Engineer: The target is conjugal transfer protein TraK from Pseudomonas: MKTLSLRIAERVIKNEDPRSALAHRAVVVIHKKEIQEAIQRGYSLLSIWTTLREEGMVNFGYQAFSRHTRAIVKPLLDDTELNNKRCSSEHK

The starting antibody Fv, numbered sequentially along each chain, is: VH: QVQLVQSGAEVKKPGASVKVSCKASGYTFTGYNMHWVRQAPGQGLEWMGRILTDYGSTKYAPRLQDRVTMTRDTSTSTVYMELSSLRSEDTAVYYCARHDFRGVDYWGQGTTVTVSS VL: DVVMTQSPLSLPVTLGQPASISCKSSQSLVSLNGYIYLNWFQQRPGQSPRRLIYWASNRDSGVPDRFSGSGSGTDFTLKISRVEAEDVGVYYCMQSLGERSTFGQGTRLEIK

Predicted structure:
């Protein structure tokens, strides 16, 4: 069974105008694992958006994509930065 | 309701060009991509290429890349496909088809292009 | 390019009996989230194609329950549980992975 976030995203896409912020966020949620994997490999959000856009997986502009992606992966980015800071600091 | 209405049938001579239009209505034009697919008499579907309707980026099938051009006009919600240097084997029905991230969903009615001497 | 191979290419079937159409891709059509970029289309005689199935198994709106899609990875199947006269036509699979799409050769379904 798909996760709750994926089930919500699919319901939103079925019922919402594709121009709406809700629909844009739902599309980003559907691709979340692919986006996260690419971020972890060091690709920029612009490169990720460009690839997904050219593949027809995202049908809206970069600014909307970036906002929703940062909102969805922000906790992971914050955790990664904290871990990097901790590793850079002398620990005992 | 979603509608894709294509321009009328064309008869062309070898070496000429044809430009087929596809007018979209009933949905947000720039929220979806447009694909072109052709079907020769008695044959299967051949993907020709697609255009991203918001900023006009194109990708074409390698066999057709040198002869096909796709454009769009967002003010009229219309996509165009132009095929140049026509040959008899280009005789086909040409379809526009709307694409969202789940795949192609709605098709135009088709435009018959006949290339004959 | 991803090659899509359908079988059979011709499928005579008795009214009321099941039909099964296979589609195989030269590479996996599955994303990391488990979405499968395979569509099925029906083209009735003299008509434009119509989408039946998206994401390999999701029936499109208005498509009768007798149509079902299944499969993952590279092997996919379209089934019609009980063939009706209106089901005559050609069925195509299409992959939409990456920037270019490709179609299977088509399966012609006929009533025998």
């Amino acid at each position: 069974m798909k996760t709750l976030s994926l089930r919500i995203a699919e319901r939103v896409i079925k019922n919402e105008d594709p121009r709406s912020a809700l629909a844009h966020r739902a599309v980003v949620v559907i691709h979340k694992k692919e986006i996260q994997e690419a971020i972890q490999r060091g690709y920029s959000l612009l490169s990720i958006w460009t690839t997904l856009r050219e593949e027809g997986m995202v049908n809206f502009g970069y600014q909307a994509f970036s906002r929703h992606t940062r909102a969805i992966v922000k906790p992971l980015l914050d955790d990664t930065e904290l871990n990097n800071k901790r590793c850079s600091s002398e620990h005992k | 309701q979603v509608q894709l209405v294509q321009s009328g049938a064309e008869v062309k001579k070898p070496g000429a060009s044809v430009k087929v239009s596809c007018k979209a209505s009933g949905y947000t034009f720039t929220g979806y991509n447009m694909h072109w697919v052709r079907q020769a008499p008695g044959q299967g579907l051949e993907w020709m290429g697609r255009i991203l309707t918001d900023y006009g980026s194109t990708k074409y099938a390698p066999r057709l890349q040198d002869r096909v051009t796709m454009t769009r006009d967002t003010s009229t919600s219309t996509v165009y496909m132009e095929l140049s240097s026509l040959r008899s084997e280009d005789t086909a029905v040409y379809y526009c088809a709307r694409h969202d991230f789940r795949g192609v969903d709605y098709w135009g009615q088709g435009t018959t292009v006949t290339v004959s001497s | 390019d991803v090659v899509m191979t359908q079988s059979p290419l011709s499928l005579p079937v008795t009214l009321g009996q099941p039909a099964s159409i296979s589609c195989k891709s030269s590479q996996s059509l599955v994303s990391l989230n488990g979405y499968i970029y395979l569509n099925w289309f029906q083209q009735r005689p003299g008509q434009s194609p119509r989408r039946l199935i998206y994401w390999a198994s999701n029936r499109d709106s208005g498509v009768p329950d007798r149509f079902s899609g299944s499969g993952s990875g590279t092997d996919f199947t379209l089934k019609i549980s009980r063939v009706e006269a209106e089901d005559v036509g050609v069925y195509y699979c299409m992959q939409s992975l990456g920037e270019r799409s490709t179609f299977g050769q088509g399966t012609r379904l006929e009533i025998k």

Analyst: All structures and binding outcomes here are computed predictions, with no measurements behind them.

Engineer: Light-chain Asn33 in CDR-L1 hydrogen-bonds to the target's Ile30 backbone and rests against its Lys33. What's the effect of swapping asparagine 33 to serine?

Analyst: Positive for predicted binding, so this variant becomes the reference. Serine keeps that bond and adds others to the target's Lys33 backbone and Glu34. Light-chain Ser31 and the Leu32 backbone also bond to target Glu34. The shorter side chain probably lets the loop settle closer.

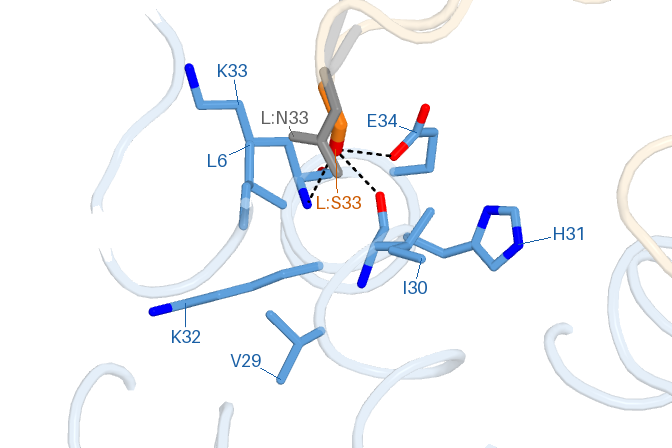
Light-chain asparagine 33 to serine, with the old side chain gray, the new one orange, and target residues including Ile30, Lys33 and Glu34 blue. Only one of the repeated predictions is pictured each time, with dashes for its possible hydrogen bonds; a bond that most other predictions lack is treated as absent in the text.

Engineer: Heavy-chain Asn33 in CDR-H1 hydrogen-bonds to target Arg53 and Asn59. How does asparagine 33 to aspartate change affinity?

Analyst: It is predicted to raise it, and the swap joins the reference. Aspartate keeps the bond to target Asn59 and forms a salt bridge with Arg53. The likely benefit is a complementary charge with almost no change in shape.

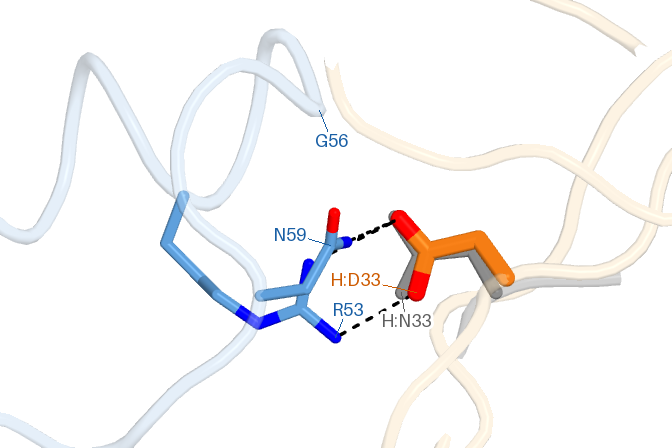
Heavy-chain asparagine 33 to aspartate, with target Arg53, Gly56 and Asn59.

Engineer: Light-chain Ser31 touches and hydrogen-bonds to target Glu34. Would the antibody bind better or worse after serine 31 to lysine?

Analyst: Neither, modelled binding is similar, and the reference stays. Lysine lies against target Glu34 and Met57 and forms a salt bridge with Glu55, but light-chain Ser33 loses hydrogen bonds to target Ile30, Lys33 and Glu34. The gains and losses may cancel.

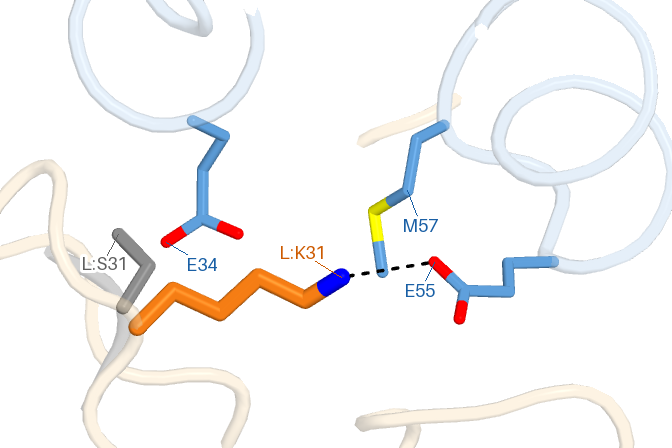
Light-chain serine 31 to lysine, with target Glu34, Glu55 and Met57.

Engineer: Heavy-chain Phe101 in CDR-H3 sits against target Ile13, Val27, Ile30 and Met57. Is phenylalanine 101 to leucine worth it, together with light-chain serine 31 to lysine beside target Glu34?

Analyst: Probably, yes. A gain is predicted, and both swaps enter the reference. Leucine contacts target Met57, Val58 and Asn59, and the heavy-chain Gly31 backbone replaces heavy-chain Asp33 in bonding to that asparagine. Lysine again pairs with target Glu55, while light-chain Ser33 loses its bonds to the target backbone. Since lysine alone changes little, leucine seems to supply a better fit, at least with lysine present.

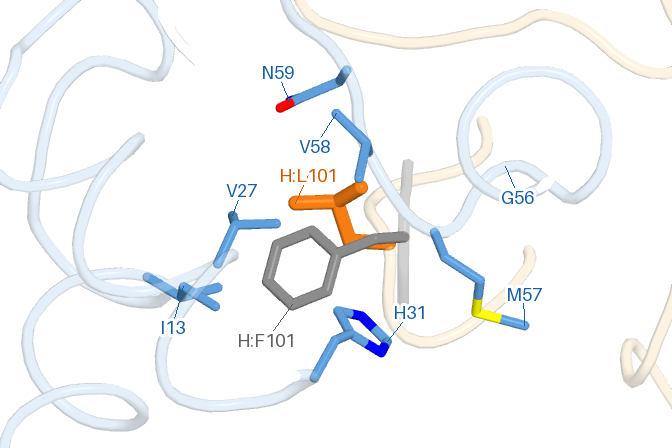
Heavy-chain phenylalanine 101 to leucine, with target Ile13, Val27, Met57, Val58 and Asn59.

Engineer: Heavy-chain Asp33 has a salt bridge to target Arg53. Quick check on aspartate 33 to histidine: gain, loss, or wash?

Analyst: A predicted loss. Histidine touches and hydrogen-bonds to target Asn59, but the bridge disappears, as does the one from heavy-chain Asp54 to the same arginine. A hydrogen bond apparently cannot replace that charge pairing.

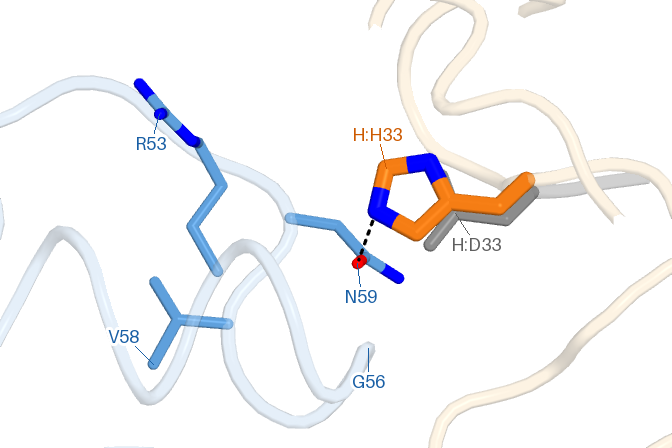
Heavy-chain aspartate 33 to histidine, with target Arg53 and Asn59.

Engineer: Heavy-chain Asp54 in CDR-H2 also pairs with target Arg53. With aspartate 54 to threonine, would binding suffer?

Analyst: Yes, it is expected to suffer. Threonine hydrogen-bonds to target Asn59, and target Arg53 loses its bridges to both this position and heavy-chain Asp33. The aspartates seem to hold the arginine jointly, so removing either disturbs the other.

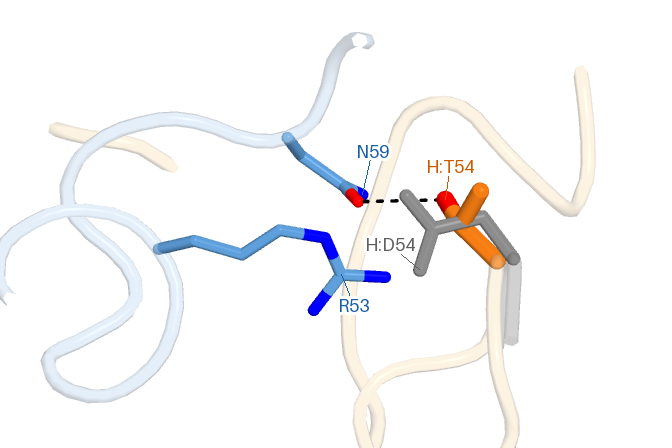
Heavy-chain aspartate 54 to threonine, with target Arg53 and Asn59.

Engineer: Heavy-chain Leu101 lies along target Met57, Val58 and Asn59. What's the effect of leucine 101 to lysine?

Analyst: Strongly negative, in the prediction. Lysine contacts target Val27 instead, and light-chain Lys31 loses touch with target Met57. Placing a charge on this largely hydrophobic patch probably costs hydration without supplying an acidic partner.

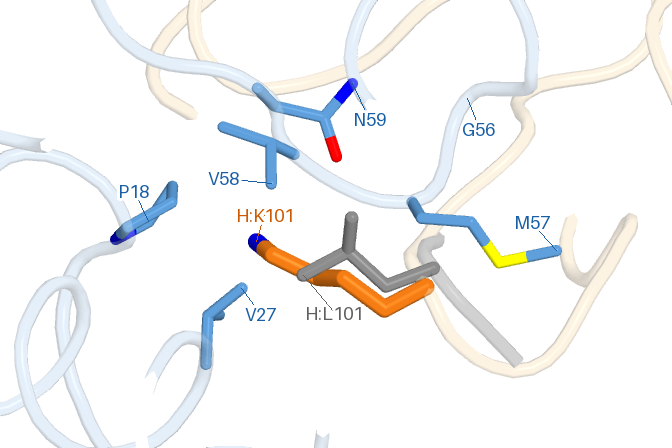
Heavy-chain leucine 101 to lysine, with target Val27, Met57, Val58 and Asn59.

Engineer: Light-chain Ser33 now only grazes target Ile30, Lys33 and Glu34. How does serine 33 to asparagine change affinity, combined with heavy-chain leucine 101 to phenylalanine beside target Met57?

Analyst: The pair is predicted to lower it. Phenylalanine returns to target Ile13, Val27, Ile30 and Met57, and asparagine bonds to the target's Ile30 backbone. Heavy-chain Asp33 takes back the bond to target Asn59 from heavy-chain Gly31. This fits the earlier gains, though neither reversal can take the blame alone.

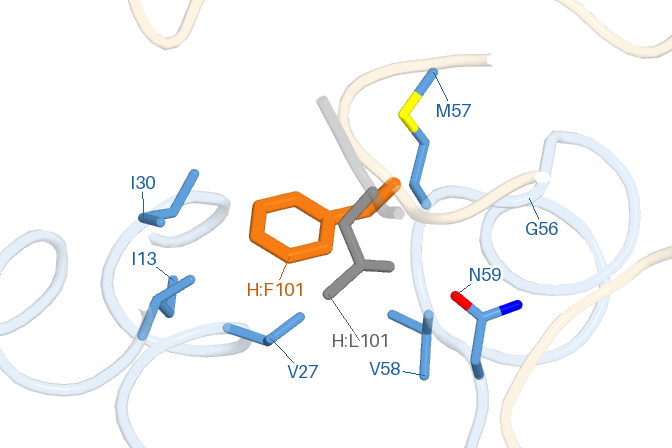
Heavy-chain leucine 101 to phenylalanine, with target Ile13, Val27, Ile30 and Met57.

Engineer: Heavy-chain Leu52 in CDR-H2 leans on target Arg53 and Glu54. Better or worse after leucine 52 to phenylalanine?

Analyst: Worse, as modelled. Phenylalanine touches the same residues, but target Glu54 loses its salt bridge to heavy-chain Arg50 and its hydrogen bond to heavy-chain Ser57, while gaining a bridge to heavy-chain Lys59. The larger ring probably disturbs the surrounding polar network.

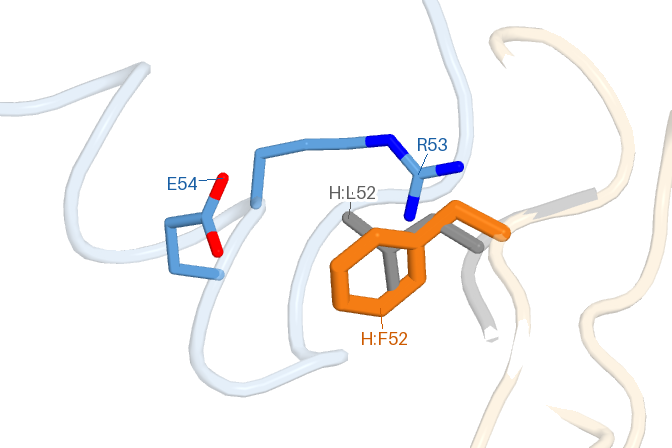
Heavy-chain leucine 52 to phenylalanine, with target Arg53 and Glu54.

Engineer: Heavy-chain His99 in CDR-H3 rests on target Gly56. Is histidine 99 to alanine worth it?

Analyst: Not for binding; no change is expected, so the reference keeps histidine. Alanine makes no lasting contact with the target, suggesting that the ring's contact contributes little.

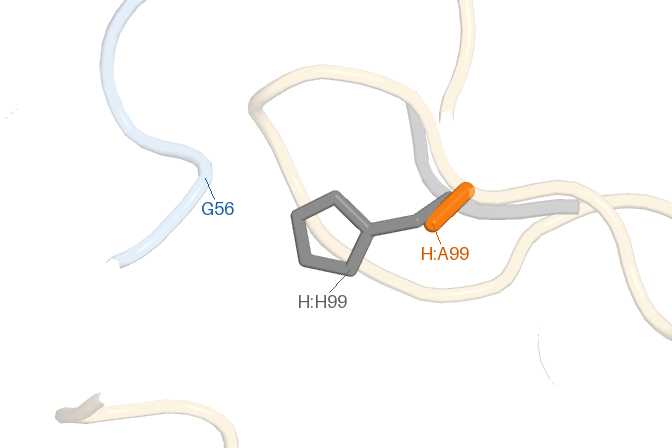
Heavy-chain histidine 99 to alanine, with target Gly56.

Engineer: Light-chain Lys31 touches target Glu34 and Met57 and pairs with Glu55, while light-chain Ser33 skims the helix around target Lys33. Lysine 31 to serine plus serine 33 to asparagine: gain, loss, or wash?

Analyst: A computed loss. The serine scarcely reaches target Glu34 and the salt bridge is gone, although the asparagine bonds to the backbone of target Ile30 and Lys33. The reference's pair apparently suits this acidic area better, but this variant doesn't separate their contributions.

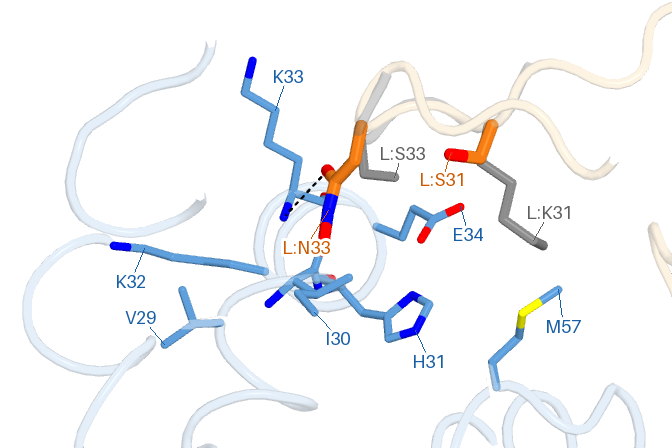
Light-chain serine 33 to asparagine and lysine 31 to serine, with target Ile30, Lys33, Glu34 and Met57.

Engineer: Back to heavy-chain Leu101, against target Met57, Val58 and Asn59. With leucine 101 to tyrosine, would binding suffer?

Analyst: Yes, predicted binding falls. Tyrosine contacts target Ile13, Val27 and Met57, much as phenylalanine does. Both rings miss target Val58 and Asn59, suggesting that a branched aliphatic side chain fits here better.

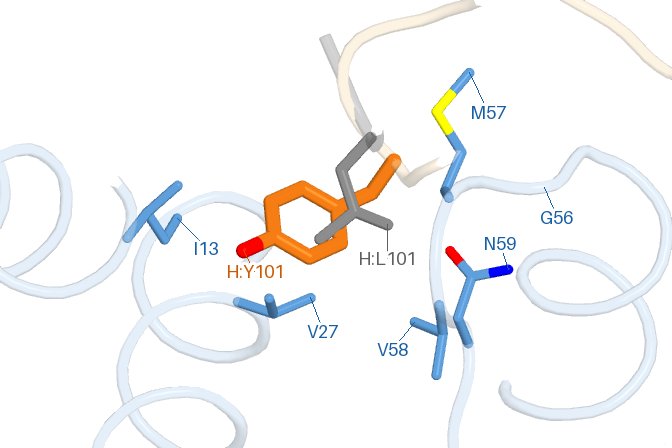
Heavy-chain leucine 101 to tyrosine, with target Ile13, Val27 and Met57.

Engineer: For heavy-chain His99, on target Gly56, what's the effect of histidine 99 to glutamine?

Analyst: Neutral, by prediction, and the reference stands. Glutamine only brushes target Glu55 and Gly56. Heavy-chain Leu101 trades target Met57 for Ile13, and heavy-chain Arg102 picks up target Ile13 and Lys14. As with alanine, the histidine looks dispensable.

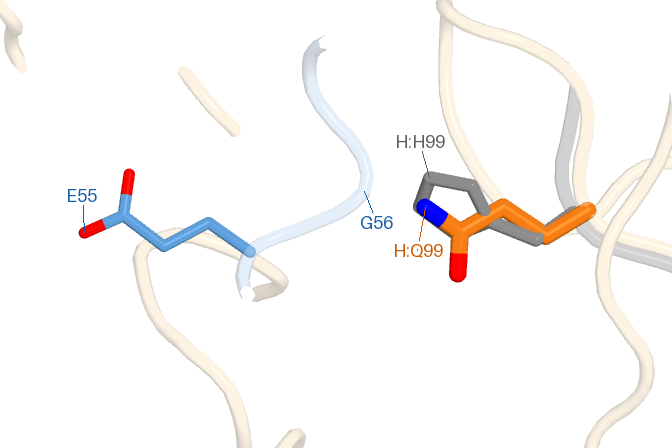
Heavy-chain histidine 99 to glutamine, with target Glu55 and Gly56.

Engineer: Heavy-chain Thr30 in CDR-H1 has only marginal contact with target Asn59. How does threonine 30 to leucine change affinity?

Analyst: It leaves predicted affinity about the same, so threonine stays. Leucine hardly reaches target Asn59 either, and probably has little surface to bury against.

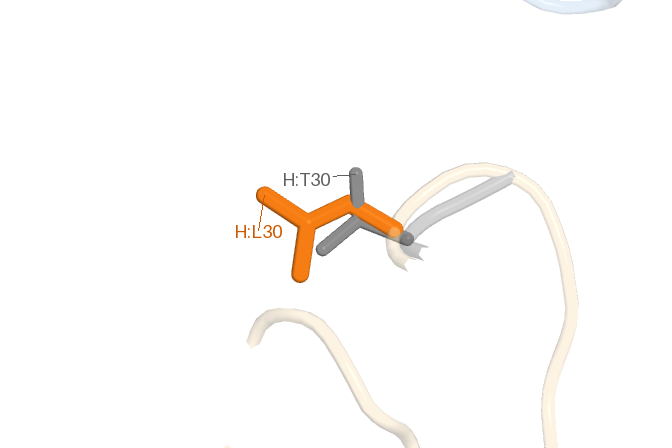
Heavy-chain threonine 30 to leucine, with no target residue near enough to draw.

Engineer: Light-chain Leu32 contacts target Lys33, Glu34 and Glu37, and its backbone bonds to Glu34. Better or worse after leucine 32 to asparagine, with heavy-chain leucine 101 to alanine beside target Met57 through Asn59?

Analyst: Far worse, in the prediction. Asparagine keeps only the contacts with target Glu34. Alanine just grazes target Ile13 and Asn59, and heavy-chain Gly31 loses its bond to the latter. Lost packing at either site could explain the drop.

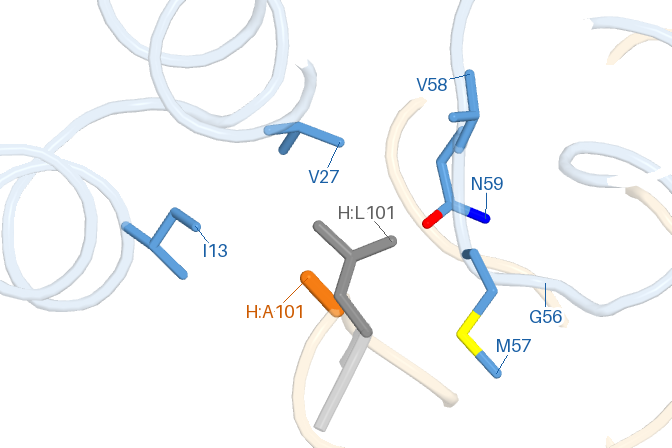
Heavy-chain leucine 101 to alanine, with target Ile13, Met57, Val58 and Asn59.

Engineer: Which variant comes out best overall?

Analyst: The one combining heavy-chain asparagine 33 to aspartate and phenylalanine 101 to leucine with light-chain serine 31 to lysine and asparagine 33 to serine. It is predicted to bind far better than the start, with a confidently modelled interface. Its sequence is: VH: QVQLVQSGAEVKKPGASVKVSCKASGYTFTGYDMHWVRQAPGQGLEWMGRILTDYGSTKYAPRLQDRVTMTRDTSTSTVYMELSSLRSEDTAVYYCARHDLRGVDYWGQGTTVTVSS VL: DVVMTQSPLSLPVTLGQPASISCKSSQSLVKLSGYIYLNWFQQRPGQSPRRLIYWASNRDSGVPDRFSGSGSGTDFTLKISRVEAEDVGVYYCMQSLGERSTFGQGTRLEIK

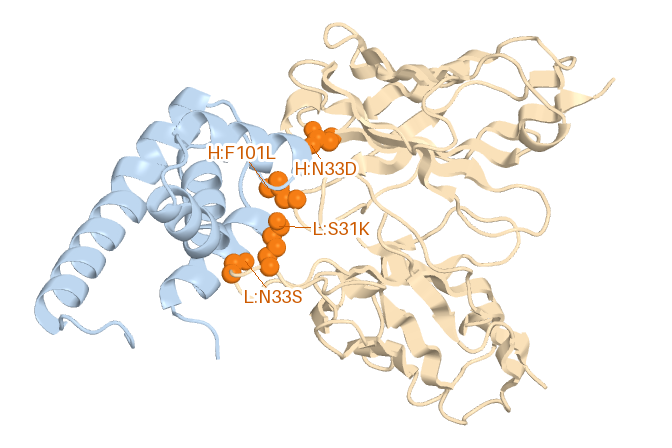
The whole final complex, with the target pale blue, the binder pale orange, and side chains that differ from the start as orange spheres.

Engineer: What does this target want from a binder?

Analyst: The predictions favor aspartates at heavy-chain 33 and 54 around target Arg53. They favor leucine at heavy-chain 52, where it seems to leave room for the polar contacts to target Glu54, and at heavy-chain 101, against target Met57 through Asn59. In the light chain they favor a small polar serine at 33, alongside Lys31 facing target Glu55, though lysine shows no gain alone. Light-chain Leu32 is sensible to keep, but its contribution isn't isolated.

Heavy-chain 30 and 99 tolerate the swaps tried without benefit. The predictions argue against removing either aspartate, putting an aromatic ring at heavy-chain 52 or 101, and especially placing a positive charge at heavy-chain 101.